# Shaping a minibinder against a sigma factor-like helix-turn-helix protein

A phenylalanine at the end of a helix marks this site, offering an aromatic ring just before a loop rich in acidic side chains and available backbone groups. It belongs to the target, a sigma factor-like helix-turn-helix DNA-binding protein from Candidatus Binatus sp. The binder is a helical miniprotein of 77 residues. All structures and effects on binding described here come from computational prediction, not from laboratory measurement.

Target sequence: MKRQLNARKSTLPDVNHREDEARQLLAALPSQEQRIVRMRFGIDSEDYAVKEVARVLGISEAEVRTVEDKFLGRFRQTGPT

Starting binder sequence: PSVEELILEGIPEQAKRYIKNGHPLAKKVLETYEKVKKEGLSIEGLFKEASKDPKLNEFFQITLIVVESRVAKALAQ

Predicted complex (target, then binder):
Amino acid sequence: MKRQLNARKSTLPDVNHREDEARQLLAALPSQEQRIVRMRFGIDSEDYAVKEVARVLGISEAEVRTVEDKFLGRFRQTGPT
Amino acid sequence: PSVEELILEGIPEQAKRYIKNGHPLAKKVLETYEKVKKEGLSIEGLFKEASKDPKLNEFFQITLIVVESRVAKALAQ
């Protein structure tokens, strides 16, 4: 929802700031971890349960949960601004 | 329907997918939605209610970002 999205974007100004922060946090992760987060939350992807992400990517469920928590923890750290 | 109406309709649908996929705070997103709906549903109202709980607020913001992205993509088609 960038400035190309005309009047639709202008009616939701906080969306741009929030989306930019989330995408910056996502981009800071290694690419495998970015894929894990996208699949778990449905960011540019379908939504998947922990077991499904682990199966598709060939990793443990524990790793999926660790990466998910890592992302959320970073998101919390940017919240006060 | 307006963009805001599409986003508002999308929030409970996304929360239901998150419940199905085992996100622990997704049910709280639905509860918040229903509470605000009784008082006059708006995105601003949802933000105000969700902001009372920091963990809910972070999960709600992710939920909203995903819904907004899906609505924007659907409108571009």
């Amino acid at each position: 929802m960038k400035r190309q999205l005309n009047a639709r974007k202008s009616t939701l100004p906080d969306v741009n700031h929030r989306e930019d922060e989330a995408r910056q946090l996502l981009a800071a992760l290694p690419s495998q971890e970015q894929r894990i987060v996208r699949m778990r939350f449905g960011i540019d992807s379908e939504d998947y349960a922990v077991k499904e992400v682990a199966r598709v990517l060939g990793i443990s469920e524990a790793e999926v949960r660790t990466v998910e928590d890592k992302f959320l923890g970073r998101f919390r750290q940017t919240g006060p601004t | 329907p307006s963009v805001e109406e599409l986003i508002l309709e999308g929030i409970p649908e996304q929360a239901k997918r998150y419940i199905k996929n085992g996100h622990p705070l997704a049910k709280k997103v639905l509860e918040t939605y229903e509470k605000v709906k009784k008082e006059g549903l708006s995105i601003e109202g949802l933000f105000k209610e969700a902001s009372k709980d920091p963990k809910l607020n972070e999960f709600f913001q992710i939920t909203l970002i995903v819904v907004e992205s899906r609505v924007a993509k659907a409108l571009a088609q």

At the start, binder helix 1 and the loop after it meet the target from Arg40 and Phe41 through Ala49. Binder helix 4 lies across target Arg18, Glu19, Phe41 and Phe75. Each candidate is built from, and compared with, the best design so far, called the parent sequence.

## F47Y

Under F47Y, predicted affinity for the target holds steady. In binder helix 3, Phe47 rests against target Arg18, whereas the more polar tyrosine only grazes target Pro80. Binder Arg17 also stops packing against target Asp47, and binder Asn21 loses its hydrogen bond to the target Ala49 backbone. These contacts appear dispensable here, and the parent sequence stays as it is.

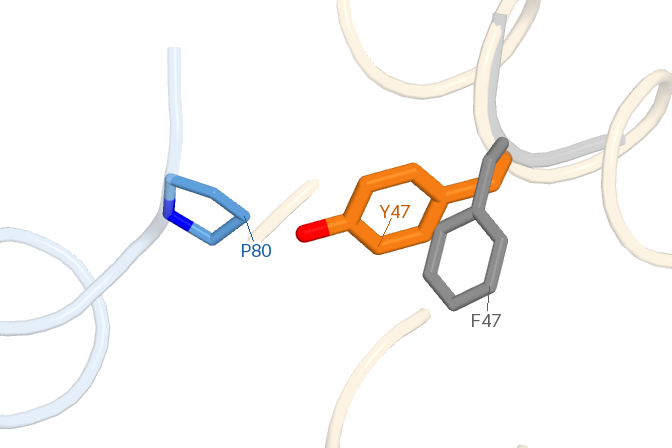
F47Y is shown near target Pro80, with the old side chain in gray laid onto the new pose, the new one in orange and the target in blue. Each close-up shows one of several predicted models, with close polar atoms joined by dashes; the text goes by what most predictions agree on, which may be fewer bonds.

## L64E+I65L+R70V

The variant L64E+I65L+R70V gives a predicted loss of affinity and is set aside. All three replacements lie in binder helix 4. Arg70 forms a salt bridge with target Asp47 and hydrogen bonds to the backbone of target Gly42 and Ser45, none of which valine can supply. Binder residue 65 moves from target Arg18 and Glu19 to Ile43, binder Glu64 finds no lasting partner, and the binder shifts on the target. Losing the arginine is a plausible cause, though its effect is not isolated.

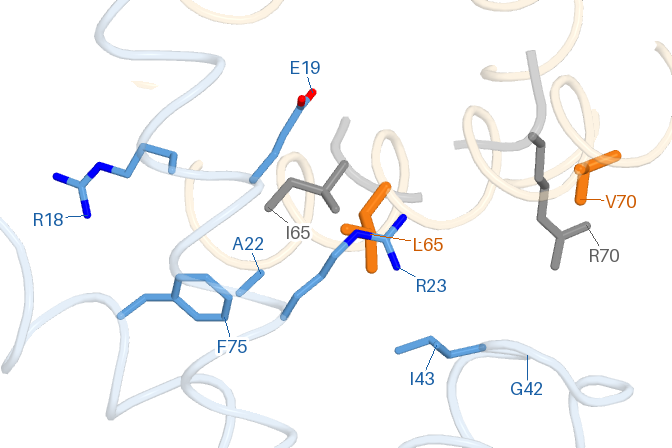
I65L and R70V are shown with target Arg18, Glu19, Gly42 and Ile43.

## I65M

Within the binder, I65M does not appreciably alter predicted affinity. The longer, flexible methionine keeps isoleucine's contacts with target Arg18 and Glu19 and also reaches Ala22 and Ile43, while binder Gln61 comes away from target Arg18. The wider reach brings no evident net benefit, so the parent sequence keeps Ile65.

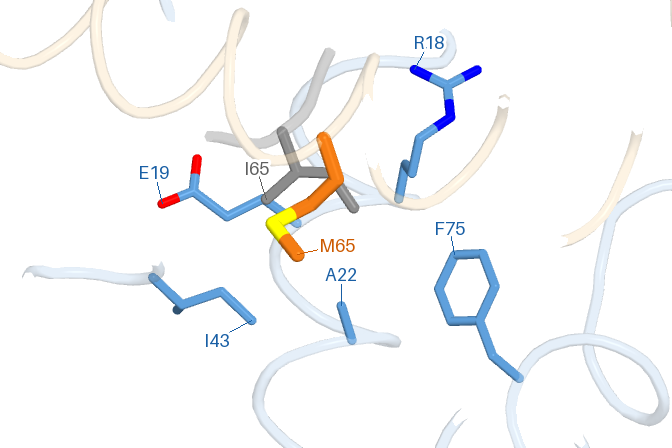
I65M is shown with target Arg18, Glu19, Ala22 and Ile43.

## Q61L

Applied to the parent sequence, Q61L is predicted to be neutral for binding. Gln61, in binder helix 4, leans on target Arg18, and leucine touches both Arg18 and Glu19. Among the losses elsewhere, binder Ile65 leaves target Arg18 and binder Glu68 leaves target Val15. A medium-sized aliphatic side chain seems only to redistribute the packing, and it is not kept.

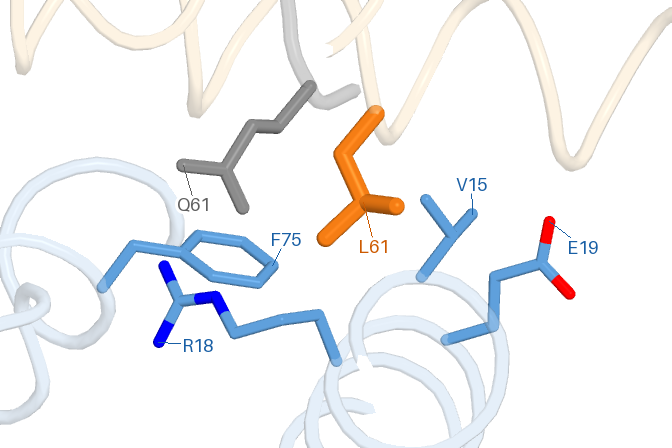
Q61L is shown among target Val15, Arg18, Glu19 and Phe75.

## Q14N+Y18L+L75Y

Given Q14N+Y18L+L75Y, predicted binding drops sharply, and the candidate is discarded. In binder helix 1, Gln14 hydrogen bonds to target Asp47, a link that the shorter asparagine does not make. Binder Tyr18 lies against target Phe41 and hydrogen bonds to its backbone, while leucine, with neither ring nor hydroxyl, merely brushes target Arg40. The new Tyr75 in binder helix 4 picks up target Leu5. The helix 1 losses probably outweigh that addition, although each replacement's share is unknown.

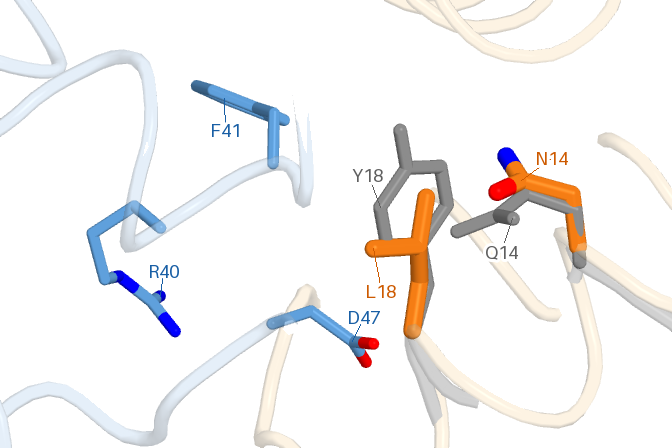
Y18L and Q14N are shown with target Arg40, Phe41 and Asp47.

## Q61W

If the binder takes on Q61W, its engagement with the target is expected to be enhanced. Where glutamine meets only target Arg18, tryptophan spreads over target Pro13, Asp14, Val15, Arg18 and Phe75. Binder His23 also gains a hydrogen bond to target Glu68, and binder Phe47 reaches target Pro13. The broad, flat indole likely suits this spot because it spans two target helices, which leucine does not manage. Q61W enters the parent sequence.

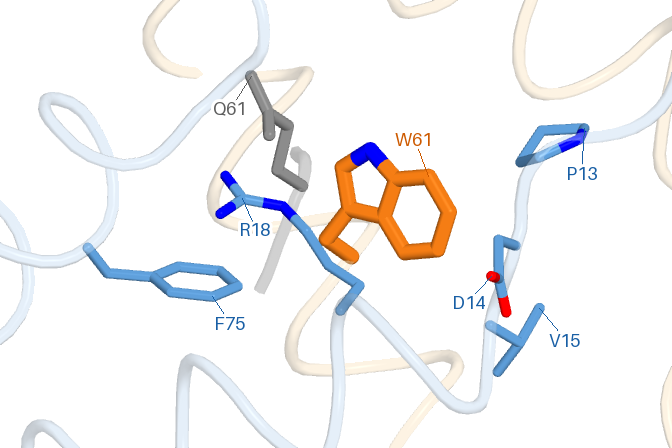
Q61W is shown with target Pro13, Asp14, Val15, Arg18 and Phe75.

## E4Q+E44Y+E68D

Under E4Q+E44Y+E68D, computed affinity stays about the same, and none of the three is adopted. Binder residue 4, in helix 1, gives up a faint contact with target Arg8, and residue 44, in helix 3, lets go of target Leu12. In binder helix 4, shortening Glu68 to aspartate removes packing against target Val15 but leaves a negative charge beside target Glu19. The lost contacts seem to matter little, and any repulsion presumably persists.

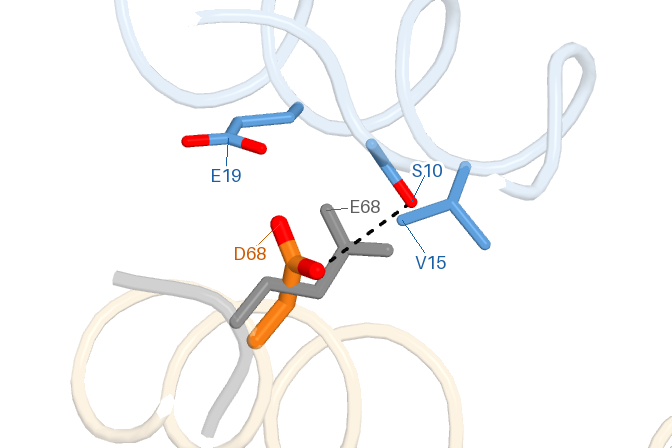
E68D is shown with target Ser10, Val15 and Glu19.

## K28E

The variant K28E is on a par with the parent sequence in predicted affinity. Neither lysine nor glutamate at this position in binder helix 2 holds a contact with the target, which probably explains why reversing the charge is tolerated. Lys28 stays.

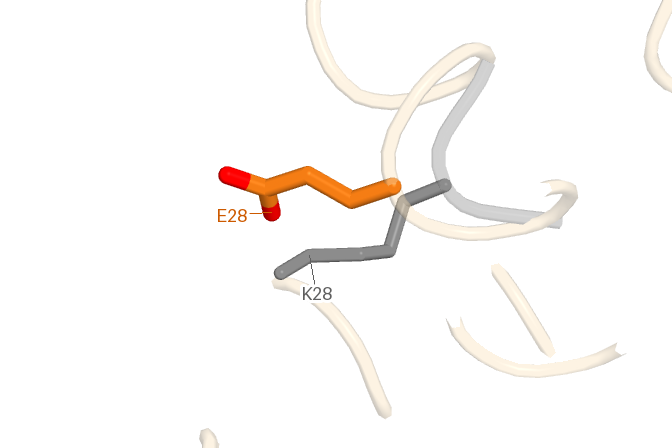
K28E is shown with no target residue near enough to be drawn.

## W61Q+I62F

Within the binder, W61Q+I62F greatly decreases predicted affinity. Glutamine hydrogen bonds to target Arg18 and still touches Phe75, but it gives up target Pro13, Asp14 and Val15. Next door, binder Ile62 fits against target Phe41 and Phe75, whereas the bulkier phenylalanine contacts target Ala22, Phe41, Ile43 and Phe71, and the binder settles in a different position. Removing tryptophan undoes an earlier gain, and the size of the loss suggests that the ring at 62 adds a cost of its own. The parent sequence is unchanged.

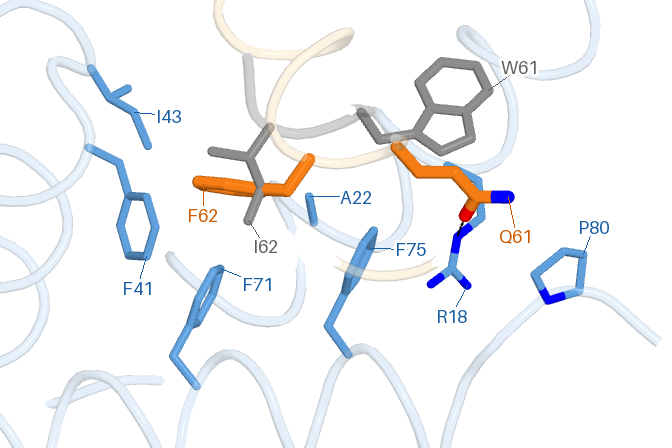
I62F and W61Q are shown with target Arg18, Ala22, Phe41, Ile43, Phe71 and Phe75.

## E4K+I62L

Applied to the parent sequence, E4K+I62L is modelled as neutral for binding and is not carried forward. Binder Leu62 keeps target Phe41 and trades target Phe75 for Phe71, while binder Lys4 has no stable partner on the target. Leucine matches isoleucine in size and hydrophobicity, which may be why this aromatic patch accepts either.

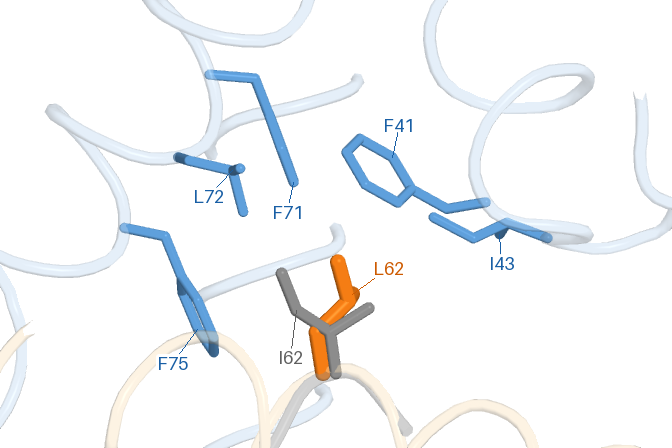
I62L is shown with target Phe41, Phe71 and Phe75.

## E4K

Given E4K alone, predicted binding stays level. Binder Glu4 only skims target Arg8, and lysine instead lays its long side chain against target Leu12. Charge at this edge of the interface seems unimportant, and the parent sequence is left as it is.

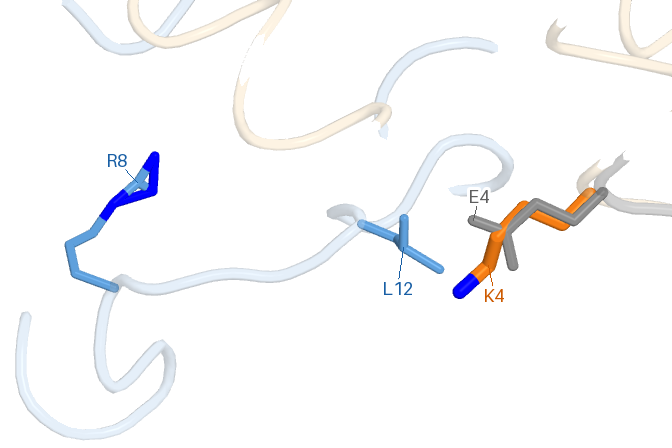
E4K is shown with target Arg8 and Leu12.

## N21Y+E44F+W61H

If the binder takes on N21Y+E44F+W61H, its engagement is expected to be impaired, so the candidate is dropped. In binder helix 1, Tyr21 retains asparagine's packing along target Asp47, Tyr48 and Ala49 and its backbone hydrogen bond to target Arg40, but loses the bond to the Ala49 backbone. Binder residue 44 leaves target Leu12. Binder His61 covers target Arg18 and Phe75 without reaching Pro13, Asp14 or Val15. That smaller footprint is consistent with a need for a large ring at 61, though the other replacements may contribute.

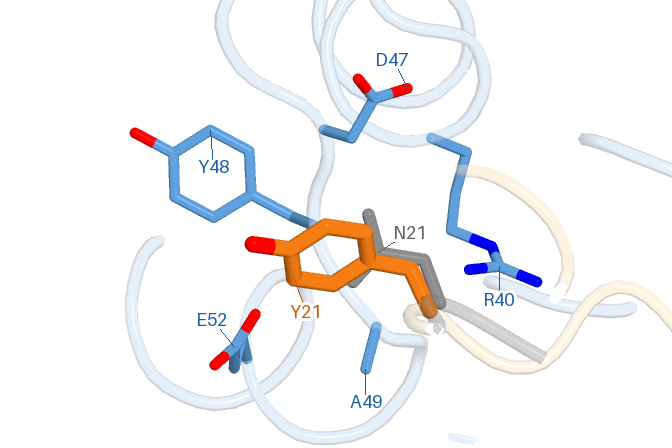
N21Y is shown with target Arg40, Asp47, Tyr48 and Ala49.

## E58N+I65L

Under E58N+I65L, modelled affinity goes down, and the parent sequence stands. Glu58, in binder helix 4, lies against target Leu72 and the positively charged Arg76. The neutral asparagine leaves Arg76, hydrogen bonds to the Leu72 backbone and touches target Phe75. Binder Leu65 turns from target Arg18 and Glu19 toward Arg23 and Ile43, and binder Trp61 loses target Pro13 and Phe75. Both candidates with Leu65 fare worse, hinting that its shape fits poorly, but each carries other replacements too.

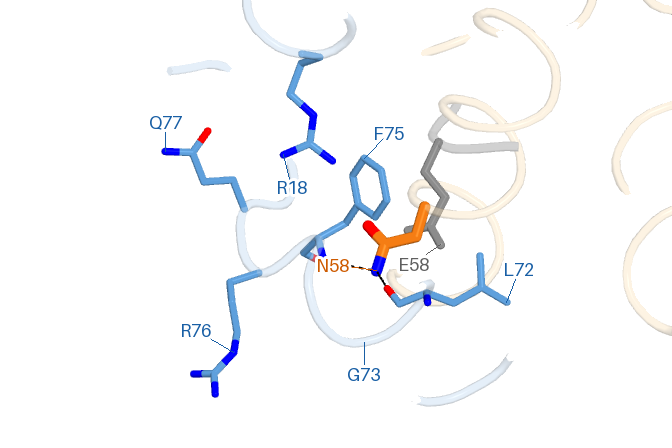
E58N is shown with target Leu72, Phe75 and Arg76.

## Q14I+V66L

The variant Q14I+V66L brings a large predicted loss of affinity and is rejected. The binder cannot be placed reliably on the target, so there are no new contacts to interpret. In the parent sequence, Gln14 hydrogen bonds to target Asp47, and Val66 sits lightly against target Phe41, Gly42 and Ile43. An isoleucine side chain cannot make that bond, and leucine may crowd the target loop, but both explanations are conjecture.

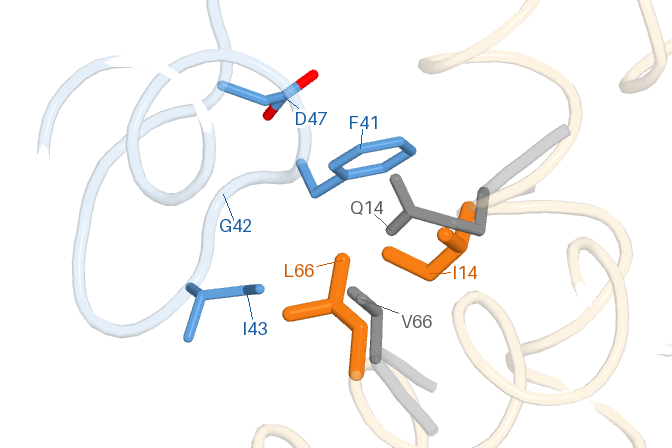
V66L and Q14I are shown with target Phe41, Gly42, Ile43 and Asp47.

## E4K+T63V+E68Q

Within the binder, E4K+T63V+E68Q increases predicted affinity, and all three replacements join the parent sequence. Binder Glu68 puts a negative charge near target Glu19. Glutamine has similar reach but is neutral and can donate hydrogen bonds, and it bonds to target Asn16 and Glu19 while packing against Arg8 and Val15. Binder Lys4 only grazes target Thr11 and Leu12, and binder residue 63, in helix 4, has no lasting target contact before or after.

The gain comes even though binder Arg17 loses its salt bridge to target Asp47. Since E4K alone is neutral, E68Q is the likeliest contributor, but an indirect effect of T63V cannot be excluded.

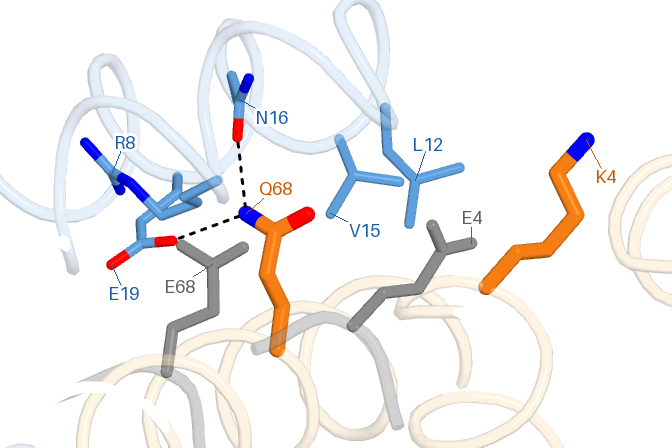
E68Q and E4K are shown with target Arg8, Leu12, Val15, Asn16 and Glu19.

## Q68E+A72L

Applied to the parent sequence, Q68E+A72L is predicted to disfavor binding and is not kept. Binder Glu68 finds a hydrogen bond to target Ser10, but forfeits those to Asn16 and Glu19 and again sets like charges side by side. Farther along binder helix 4, Leu72 meets target Lys9, and the salt bridge from binder Arg17 to target Asp47 returns. The result supports a preference for an amide at 68, although A72L may share responsibility.

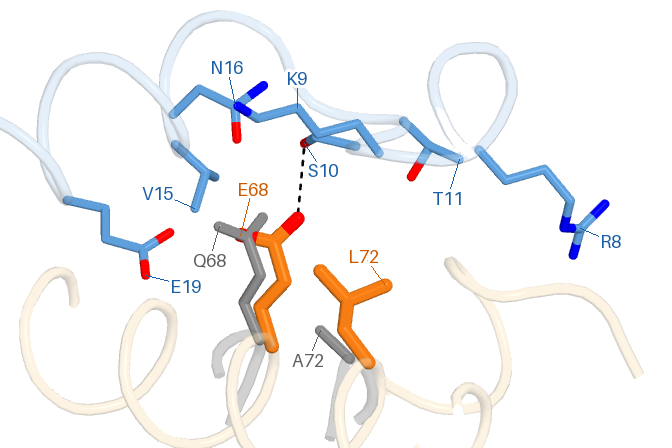
Q68E and A72L are shown with target Lys9, Ser10, Asn16 and Glu19.

## A50F+I62L

Given A50F+I62L, predicted binding rises, and both replacements are carried forward. Binder Leu62 keeps target Phe41 and Phe75 while losing Leu72, and binder Arg17 regains its salt bridge with target Asp47. Residue 50, in binder helix 3, holds no target contact as either alanine or phenylalanine. The contacts do not clearly explain the gain. I62L is neutral alongside E4K in an earlier parent sequence, so Phe50 may help through the binder's internal packing, or the pair may act together.

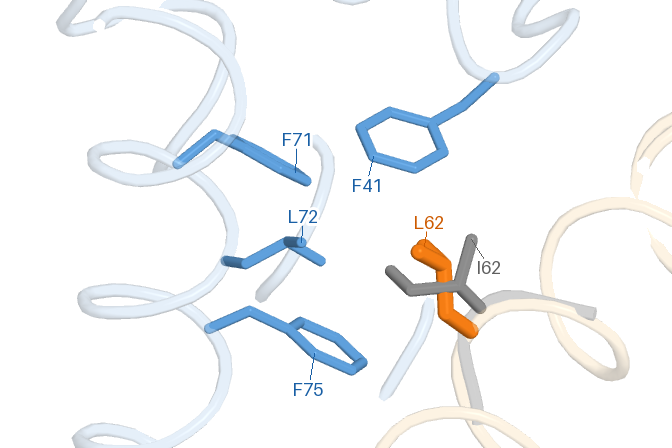
I62L is shown with target Phe41, Phe71, Leu72 and Phe75.

## The resulting design

The best design overall carries E4K+A50F+Q61W+I62L+T63V+E68Q. It is predicted to bind far better than the starting binder, and its interface is modelled with confidence.

Final binder sequence: PSVKELILEGIPEQAKRYIKNGHPLAKKVLETYEKVKKEGLSIEGLFKEFSKDPKLNEFFWLVLIVVQSRVAKALAQ

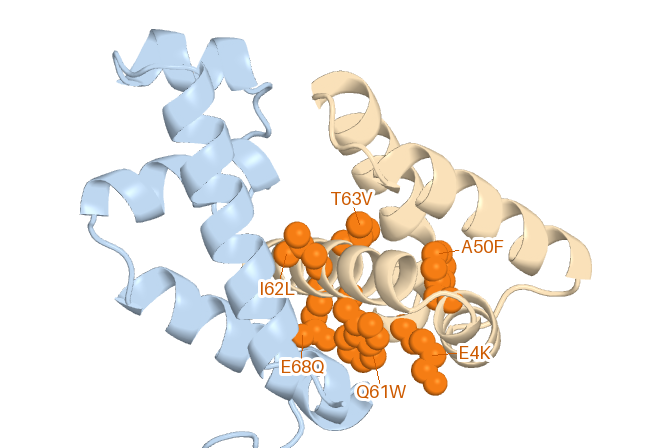
The whole final complex is shown with the target in pale blue, the binder in pale orange and the side chains that differ from the start as orange spheres.

## What this target wants from a binder

Along binder helix 4, the predictions favor tryptophan at 61, covering target Asp14, Val15, Arg18 and Phe75. This is the only gain traced to a single replacement. They also favor leucine or isoleucine at 62 against target Phe41 and Phe75, isoleucine or methionine at 65 over target Arg18 and Glu19, and probably a neutral amide at 68 facing target Asn16 and Glu19. The best design retains Glu58 opposite target Arg76.

Around target Phe41 and the following loop, the favored designs keep their original polar groups. Binder Gln14, Arg17 and Arg70 converge on target Asp47, while binder Tyr18, Asn21, His23 and Arg70 hydrogen bond to the target backbone.

The predictions argue against putting shorter or aliphatic side chains in place of binder Gln14, Tyr18 or Arg70, shrinking binder Trp61, or placing an acid beside target Glu19. Binder Asn58, Phe62, Leu65 and Leu66 are also suspect. Most of these cautions rest on candidates with several replacements, so they are less certain than the preference for tryptophan at 61.